The starting design was a nanobody of 126 residues, modelled with all three of its CDR loops against the target, a polymerase nucleotidyl transferase domain-containing protein from Sulfurovum sp.

Target sequence: MDVVSVLKKIKPQLENEGFMIDGIVGSYAYGDHTAASDVDILYHVDETFVRKHHGFATFSRIAEIKQLLAEKLHKEVDLIASRGLSETAKKYMLSRVLNV

Starting nanobody: QVQLQESGGGLVQAGGSLTLSCAVSGLIFRIQALGWFRQAPGKEREFVAAILIILDYIYYTDSVKGRFTISRDNAKNTVFLQMNSLKPEDTAVYYCAALRRFGRPRGNEPGFYDYWGQGTQVTVSS

Computed backbone of the complex, before any changes:
């Protein structure tokens, strides 16, 4: 299973909803992942997403998307917000991003 | 591994104000939301306010709207709860909470949050 190919295929439908996949980080980006490794997916949401999913429904929809991605990838998925991070967190954790 | 440490609690007269702080340390880049809960003696922990990190989207429980303000300082990795017009019924231990992994559907429930602080006592005298 090719994580990049799967994400490229699903990306347009998520982006139509305002859920933007920015890339892959972590062990899959460095190439040192194992069969047990989580897929760390960098994401952000736009105003369309927030308008569409009010209140706590926003949290619920993000959880559903995480589960959908995990199902499509047949792997555990960890979502990492690309915005709202401190500059320190960005430097240490986002040193390599694999584009999707 | 994320650590949360609350501060700023104390004794205040009704109508007064307090500002609570929560310092966040550890693997903070993975935090998706930060929130405040409170627990009065003999009651269950209840939701007060939360902020979704990606867009600074903010939620309040109805009883605190207009009186409490949640905010954060990204440079210091700190979340705040500004509490104005305090009432005796606001008396509780206040807990900071952080969400790392989306996996539960209801963000106003304690079980939604992965990490918790030790709590800070707020006492509002009449």
């Amino acid at each position: 299973m090719d994580v990049v190919s799967v994400l490229k295929k699903i990306k347009p439908q998520l982006e139509n909803e305002g859920f933007m996949i920015d890339g892959i980080v972590g062990s899959y980006a460095y190439g040192d992942h194992t069969a047990a490794s989580d897929v760390d997916i960098l994401y952000h949401v736009d105003e369309t997403f927030v308008r569409k999913h009010h209140g706590f429904a926003t949290f619920s929809r993000i959880a559903e998307i995480k589960q959908l991605l995990a199902e499509k990838l047949h792997k555990e998925v960890d979502l990492i917000a690309s915005r709202g991070l401190s500059e320190t967190a960005k430097k240490y954790m986002l040193s390599r991003v694999l584009n999707v | 591994q994320v650590q949360l440490q609350e501060s700023g609690g104390g004794l205040v007269q009704a109508g007064g104000s307090l500002t609570l702080s929560c310092a966040v340390s550890g693997l903070i880049f993975r935090i998706q939301a930060l929130g405040w809960f409170r627990q009065a003696p003999g009651k269950e922990r209840e939701f007060v306010a939360a902020i979704l990190i990606i867009l600074d989207y903010i939620y309040y429980t109805d009883s605190v709207k207009g009186r409490f303000t949640i905010s954060r300082d990204n440079a210091k990795n700190t979340v705040f709860l500004q509490m104005n017009s305090l009432k005796p019924e606001d008396t509780a231990v206040y807990y900071c909470a952080a969400l790392r992994r989306f996996g539960r559907p209801r963000g106003n429930e304690p079980g939604f949050y992965d990490y918790w602080g030790q709590g800070t006592q707020v006492t509002v005298s009449s």

Numbering ran sequentially along each chain, without an antibody scheme. In CDR1, the binder's Phe29 rested on the target's Ala89 and Met93, while Gln32 hydrogen-bonded to the target's Tyr43 and Leu79. CDR2 and CDR3 shared a largely hydrophobic surface around the target's Val50, Phe56 and Phe59, and binder arginines formed salt bridges with the target's Asp38, Asp40 and Asp78. All structures and binding effects described here were computed, and none was measured.

The first candidate combined I53D and R106S, and it was predicted to bind worse than the starting design. In CDR2, Ile53 had lain against the target's Gly84, while Arg106 in CDR3 had only grazed the target's Ser60. The candidate could not be placed reliably on the target. Putting a charge at a nonpolar contact may have been costly, but the two substitutions could not be separated.

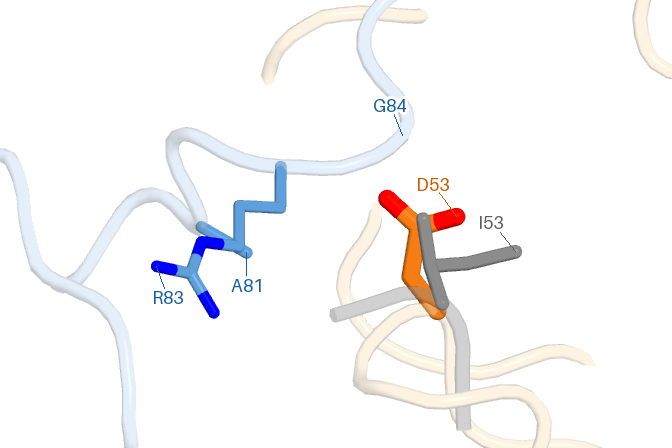
Substitution I53D near the target's Ala81, Arg83 and Gly84, with the old side chain in gray, the new one in orange and target residues in blue. Here and below, any dashes link polar atoms that lie close in one sampled model; the text counts only contacts that most of the models share.

F102P, in CDR3, brought a predicted loss. Phe102 had packed against the target's Phe59, Ile62 and Ala63, and its backbone had hydrogen-bonded to the target's Lys66. With proline, no dependable binding arrangement emerged. Proline lacks the broad aromatic face and constrains the backbone, and either difference could have unsettled the loop.

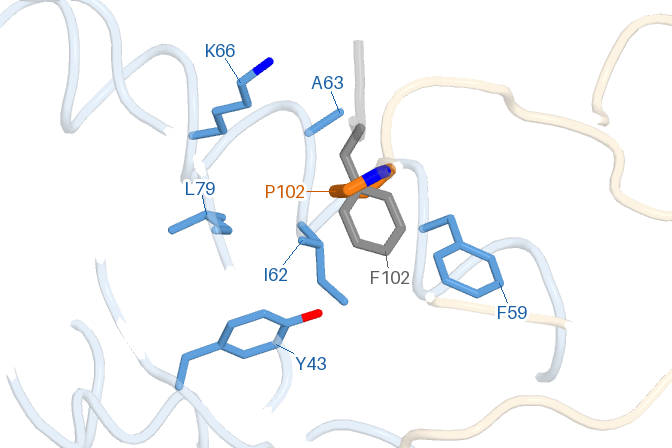
Substitution F102P beside the target's Phe59, Ile62, Ala63 and Lys66.

With Y59F and E109S together, the modelled interface improved. The binder's Tyr59, in CDR2, had covered the target's Gly55, Phe56 and Phe59 and hydrogen-bonded to the Gly55 backbone. Phenylalanine kept the packing without that bond, suggesting that the ring mattered more than the hydroxyl. Binder position 109 made no lasting contact before or after, and neither substitution could take sole credit. This candidate became the parent sequence, the best so far and the basis for further changes.

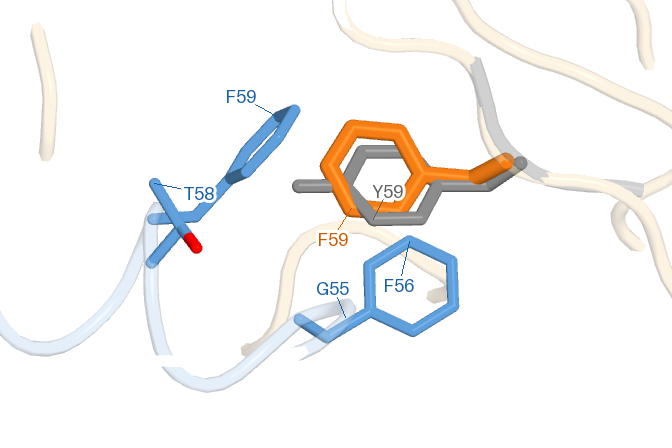
Substitution Y59F beside the target's Gly55, Phe56, Thr58 and Phe59.

A candidate carrying I58T and P105L scored above the parent sequence. Neither position, in CDR2 and CDR3 respectively, held a steady contact with the target in the parent or the candidate. The binder's neighboring Tyr57 did gain packing against the target's Gly55, so a small adjustment of the loop was possible, though the contacts left the cause unclear. Both substitutions were carried forward.

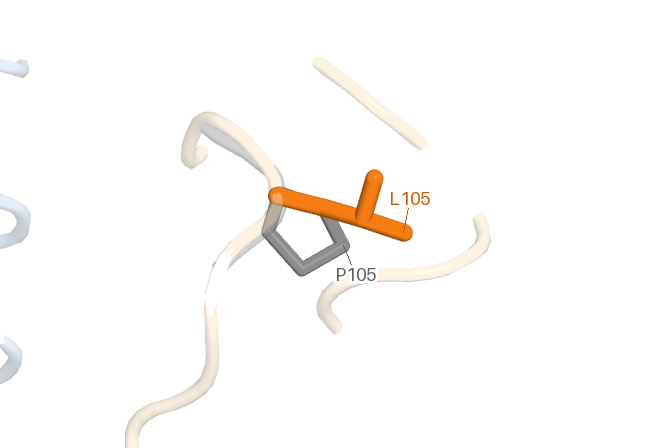
Substitution P105L, with no target residue close enough to be drawn.

R100N was predicted to bind worse. Arg100, in CDR3, had formed a salt bridge with the target's Asp78, whereas the shorter, neutral asparagine found no stable partner. The binder's Tyr57 also lost its packing on the target's Gly55. Position 100 appeared to need the reach and positive charge of arginine, which was retained.

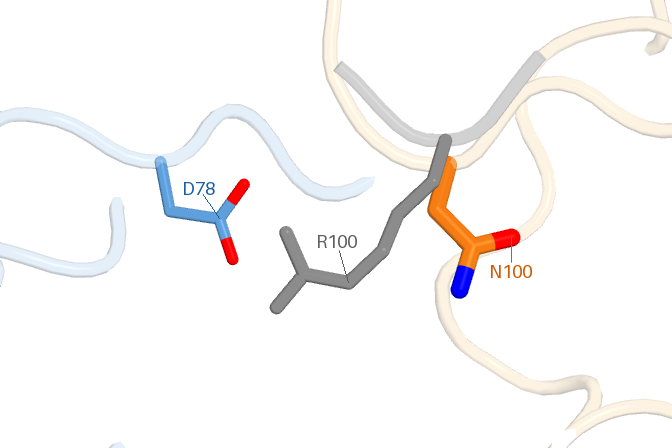
Substitution R100N near the target's Asp78.

The pair Q32D and N108S produced a large predicted loss. Gln32 had hydrogen-bonded to the target's Tyr43 and the backbone of Leu79, and Asn108 in CDR3 had touched the target's Phe56. The candidate had no trustworthy placement. Aspartate cannot donate hydrogen bonds as an amide does, and it would bring negative charge near the target's acidic residues, but this pair alone could not assign the blame.

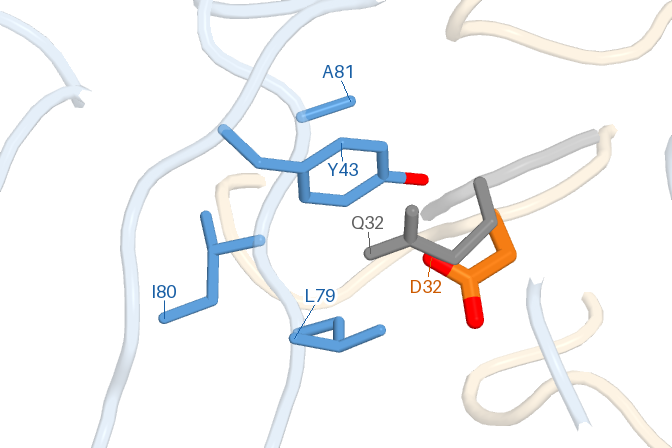
Substitution Q32D beside the target's Tyr43, Leu79, Ile80 and Ala81.

The modelled interface deteriorated with L55W in CDR2. Leu55 had sat against the target's Val45, Asp46 and Val50, and tryptophan kept these contacts while extending to Glu47. However, the binder's Ile54 lost contact with the target's Ser82, and the binder's Tyr57 lost contact with Val50. The bulky ring probably gained its own contact at its neighbors' expense, and leucine stayed.

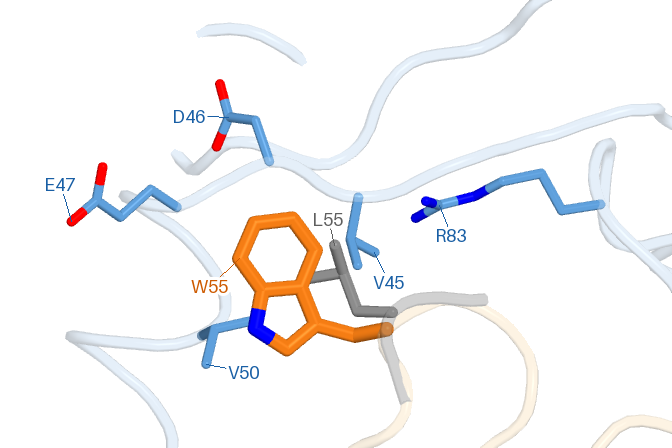
Substitution L55W beside the target's Val45, Asp46, Glu47 and Val50.

Y57F, also in CDR2, scored below the parent sequence. Tyr57 had packed against the target's Val50, Gly55 and Thr58 and hydrogen-bonded to the Gly55 backbone; phenylalanine kept only the Val50 contact. Elsewhere, the binder's Leu52 and Ile54 lost packing, and its Phe102 lost the backbone bond to the target's Lys66. This hydroxyl seemed to help seat the loop, so the same chemical change could act differently at positions just two residues apart.

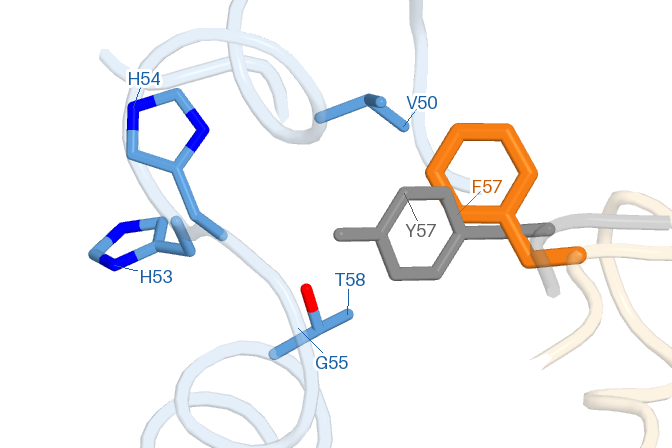
Substitution Y57F near the target's Val50, Gly55 and Thr58.

F29D, in CDR1, was predicted to bind far worse. Aspartate still touched the target's Ala89, as Phe29 had, and added a hydrogen bond to the target's Ser86. The binder's Arg30 gained contact with the target's Ile80, but the binder's Ile54 and Tyr57 lost contacts with the target's Ser82 and Gly55. A new hydrogen bond apparently could not pay for replacing a hydrophobic ring with a charge on this nonpolar patch.

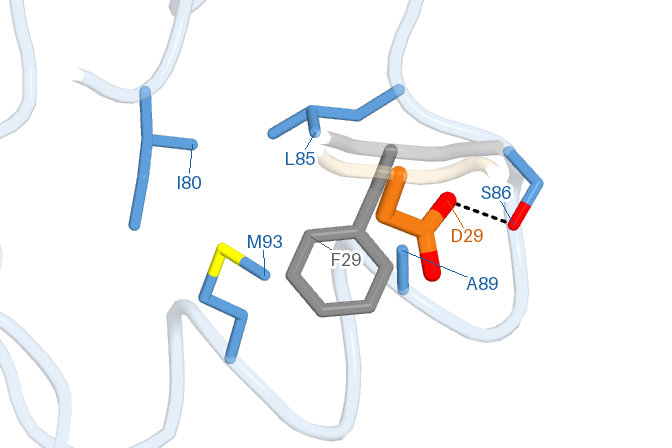
Substitution F29D near the target's Leu85, Ser86, Ala89 and Met93.

Combining F29Y with F102L gave a large predicted loss. In the parent sequence, Phe29 met the target's Ala89, and Phe102 lay over the target's Phe59, Ile62 and Ala63. The candidate's position on the target was too uncertain to read new contacts. Both substitutions looked conservative, but an added hydroxyl at one site, a missing ring at the other, or both could have spoiled the fit.

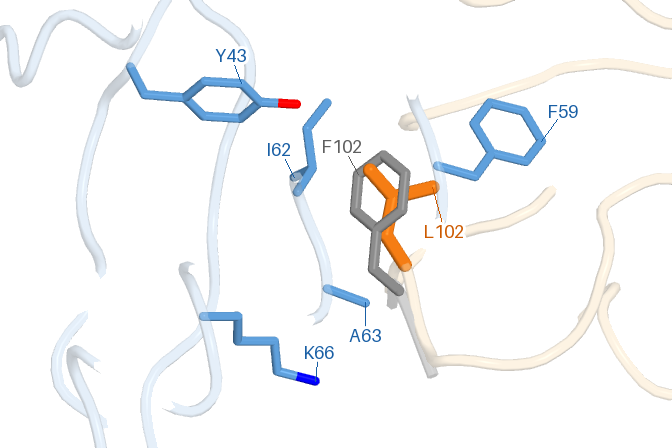
Substitution F102L beside the target's Phe59, Ile62, Ala63 and Lys66.

I54E, in CDR2, yielded a predicted gain. Ile54 had packed against the target's Tyr43, His44, Ala81, Ser82 and Arg83. Glutamate preserved most of that packing, added hydrogen bonds to the backbone of the target's Val45, Ser82 and Arg83, and formed a salt bridge with Arg83. The site evidently offered polar partners that isoleucine could not use, which would explain why a charge suited it. Glu54 entered the parent sequence.

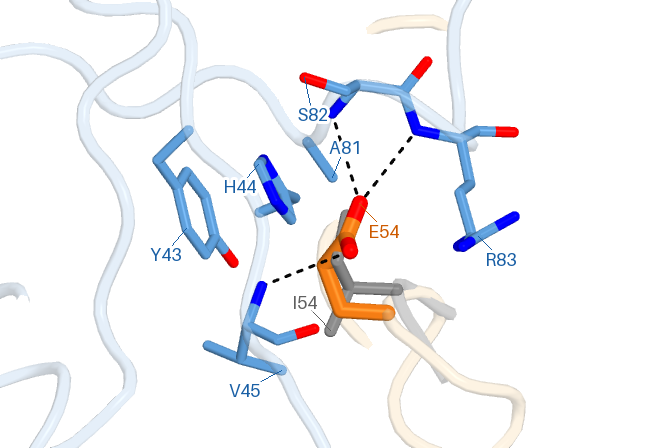
Substitution I54E among the target's Tyr43, His44, Val45, Ala81, Ser82 and Arg83.

The Y57V candidate was predicted to bind worse than this new parent. Valine touched only the target's Val50, giving up tyrosine's packing on Gly55 and Thr58 and its hydrogen bond to the Gly55 backbone. Phenylalanine had lost the same contacts, which suggested that hydrophobicity alone, large or small, was insufficient here.

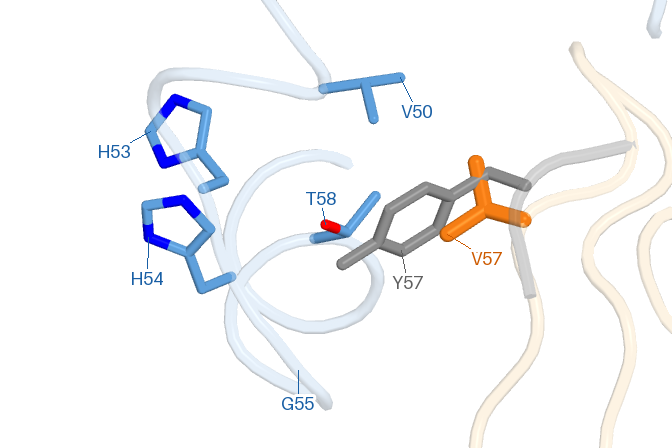
Substitution Y57V near the target's Val50, Gly55 and Thr58.

With N108W, the modelled interface deteriorated. Tryptophan packed against the target's Phe56 just as asparagine had, and the binder's Arg104 picked up a contact with the target's Gln67. These contacts did not explain the loss, although the large ring may have been awkward to accommodate in CDR3.

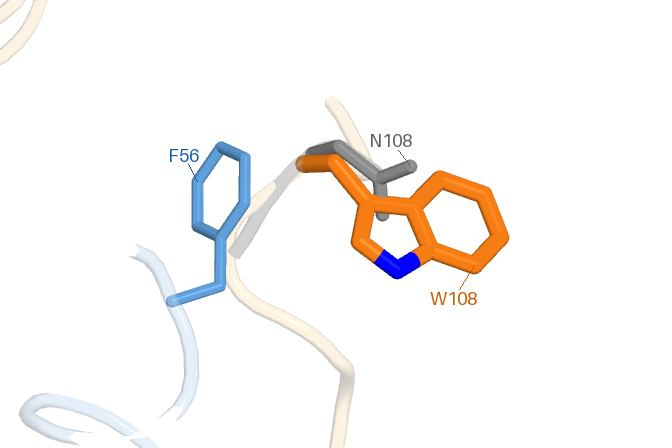
Substitution N108W beside the target's Phe56.

F59Y together with F102L scored far below the parent sequence. The binder's Phe59 had covered the target's Gly55, Phe56 and Phe59, with the binder's Phe102 on the same target helix, and the candidate could not be positioned with confidence. Tyrosine at binder position 59 had been compatible with the starting complex, while F102L had now appeared in two large losses. Suspicion therefore fell on the leucine, although it was never tested alone.

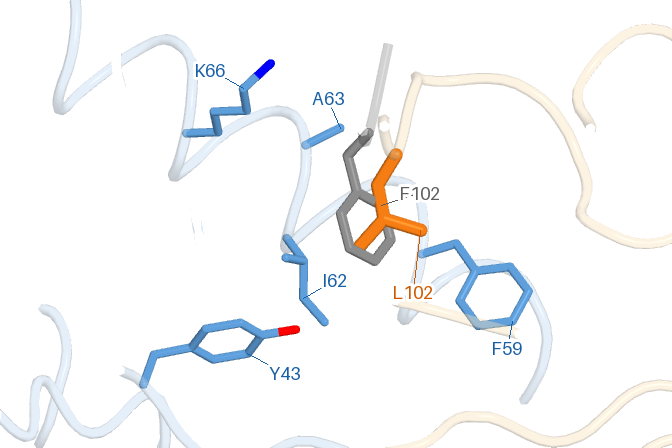
Substitution F102L near the target's Tyr43, Phe59, Ile62, Ala63 and Lys66.

L55T and Y113D were jointly predicted to bind far worse. Leu55 had packed along the target's Val45, Asp46, Glu47 and Val50, while Tyr113 in CDR3 had merely brushed the target's Phe59. No reliable complex was obtained. Threonine would offer less hydrophobic surface, and aspartate might disturb the loop's own packing, but their shares of the loss remained unknown.

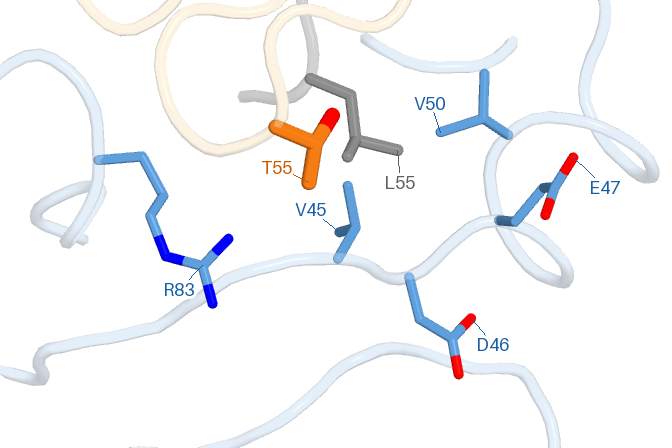
Substitution L55T beside the target's Val45, Asp46, Glu47 and Val50.

N108S on its own left predicted binding essentially unchanged. Serine touched the target's Phe56 as asparagine had, so a small polar residue seemed sufficient, and the parent sequence kept Asn108. This result also pointed to Q32D as the likelier cause of the earlier paired loss, though the parent had changed in between.

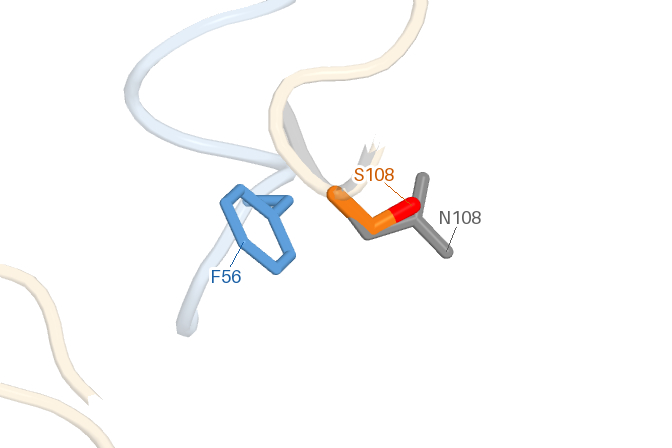
Substitution N108S beside the target's Phe56.

F29R led to a predicted loss. Phe29 had rested on the target's Ala89 and Met93, whereas arginine left both and only skimmed the target's Gly84. An unfavorable approach between the binder's Arg101 and the target's Lys66 disappeared, apparently without compensating. Charges of both signs had now fared poorly at position 29, consistent with a preference for a hydrophobic side chain.

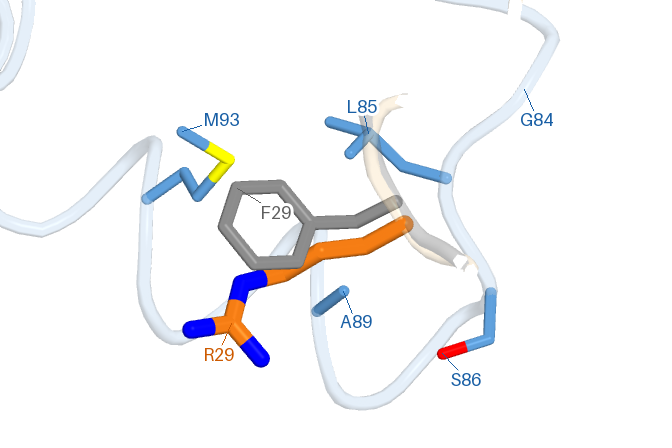
Substitution F29R near the target's Gly84, Ala89 and Met93.

Q32N was predicted to bind better. Asparagine kept glutamine's hydrogen bonds to the target's Tyr43 and the Leu79 backbone with a side chain one carbon shorter. The binder's Ile53 gained packing on the target's Ala81, while its Phe29 lost contact with the target's Ala89. The shorter amide may have let the loops settle more closely, and the substitution was kept.

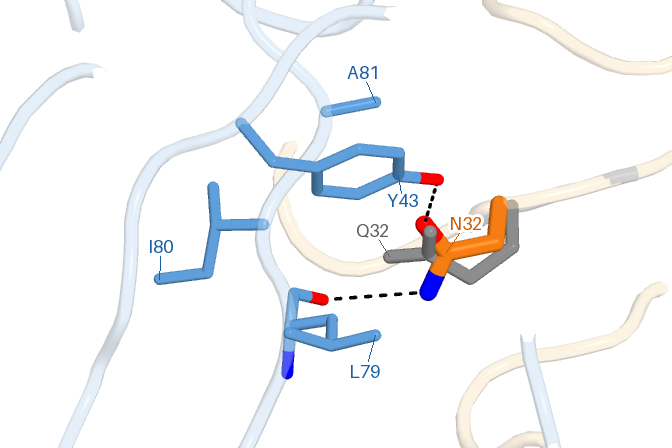
Substitution Q32N beside the target's Tyr43, Leu79, Ile80 and Ala81.

That candidate was the best design overall, carrying Q32N, I54E, I58T, Y59F, P105L and E109S. It was predicted to bind far better than the starting design, with a confidently modelled interface.

Final nanobody: QVQLQESGGGLVQAGGSLTLSCAVSGLIFRINALGWFRQAPGKEREFVAAILIELDYTFYTDSVKGRFTISRDNAKNTVFLQMNSLKPEDTAVYYCAALRRFGRLRGNSPGFYDYWGQGTQVTVSS

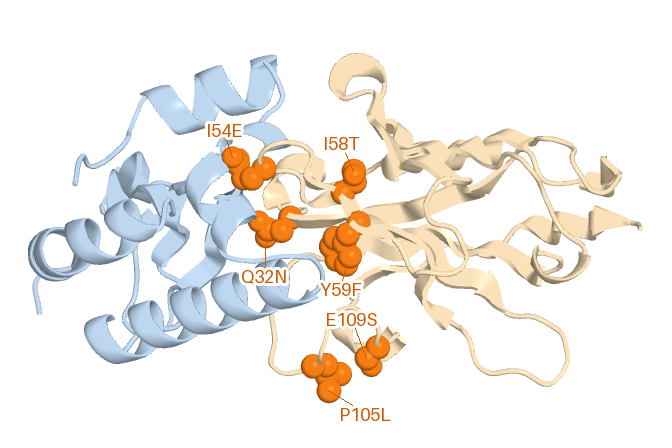
The final complex, with the target in pale blue, the binder in pale orange and the side chains that differ from the start as orange spheres.

For this target, the predictions favored hydrophobic packing supported by well-placed polar groups. The binder's Phe59 and Phe102 covered the helix bearing the target's Phe56, Phe59 and Ile62, its Leu55 fitted against the target's Val45 and Val50, and its Phe29 lay on the target's Leu85 and Met93. The preferred polar residues on the binder were a short neutral amide at 32 for the target's Tyr43 and Leu79, glutamate at 54 for the target's Arg83 and nearby backbone, tyrosine at 57 for the target's Gly55, and arginine at 100 for the target's Asp78. The binder's Arg30 also bridged to the target's Asp40 and Asp78, but was never varied.

The predictions argued against a charge at binder position 29, tryptophan at 55 or 108, proline at 102, and removal of the hydroxyl at 57 or the arginine at 100. Aspartate at 32 and leucine at 102 also looked unfavorable, on the weaker evidence of paired substitutions. An extra contact was not enough in itself: the clearest chemical case for a predicted gain was a side chain that found polar partners while preserving the packing around it.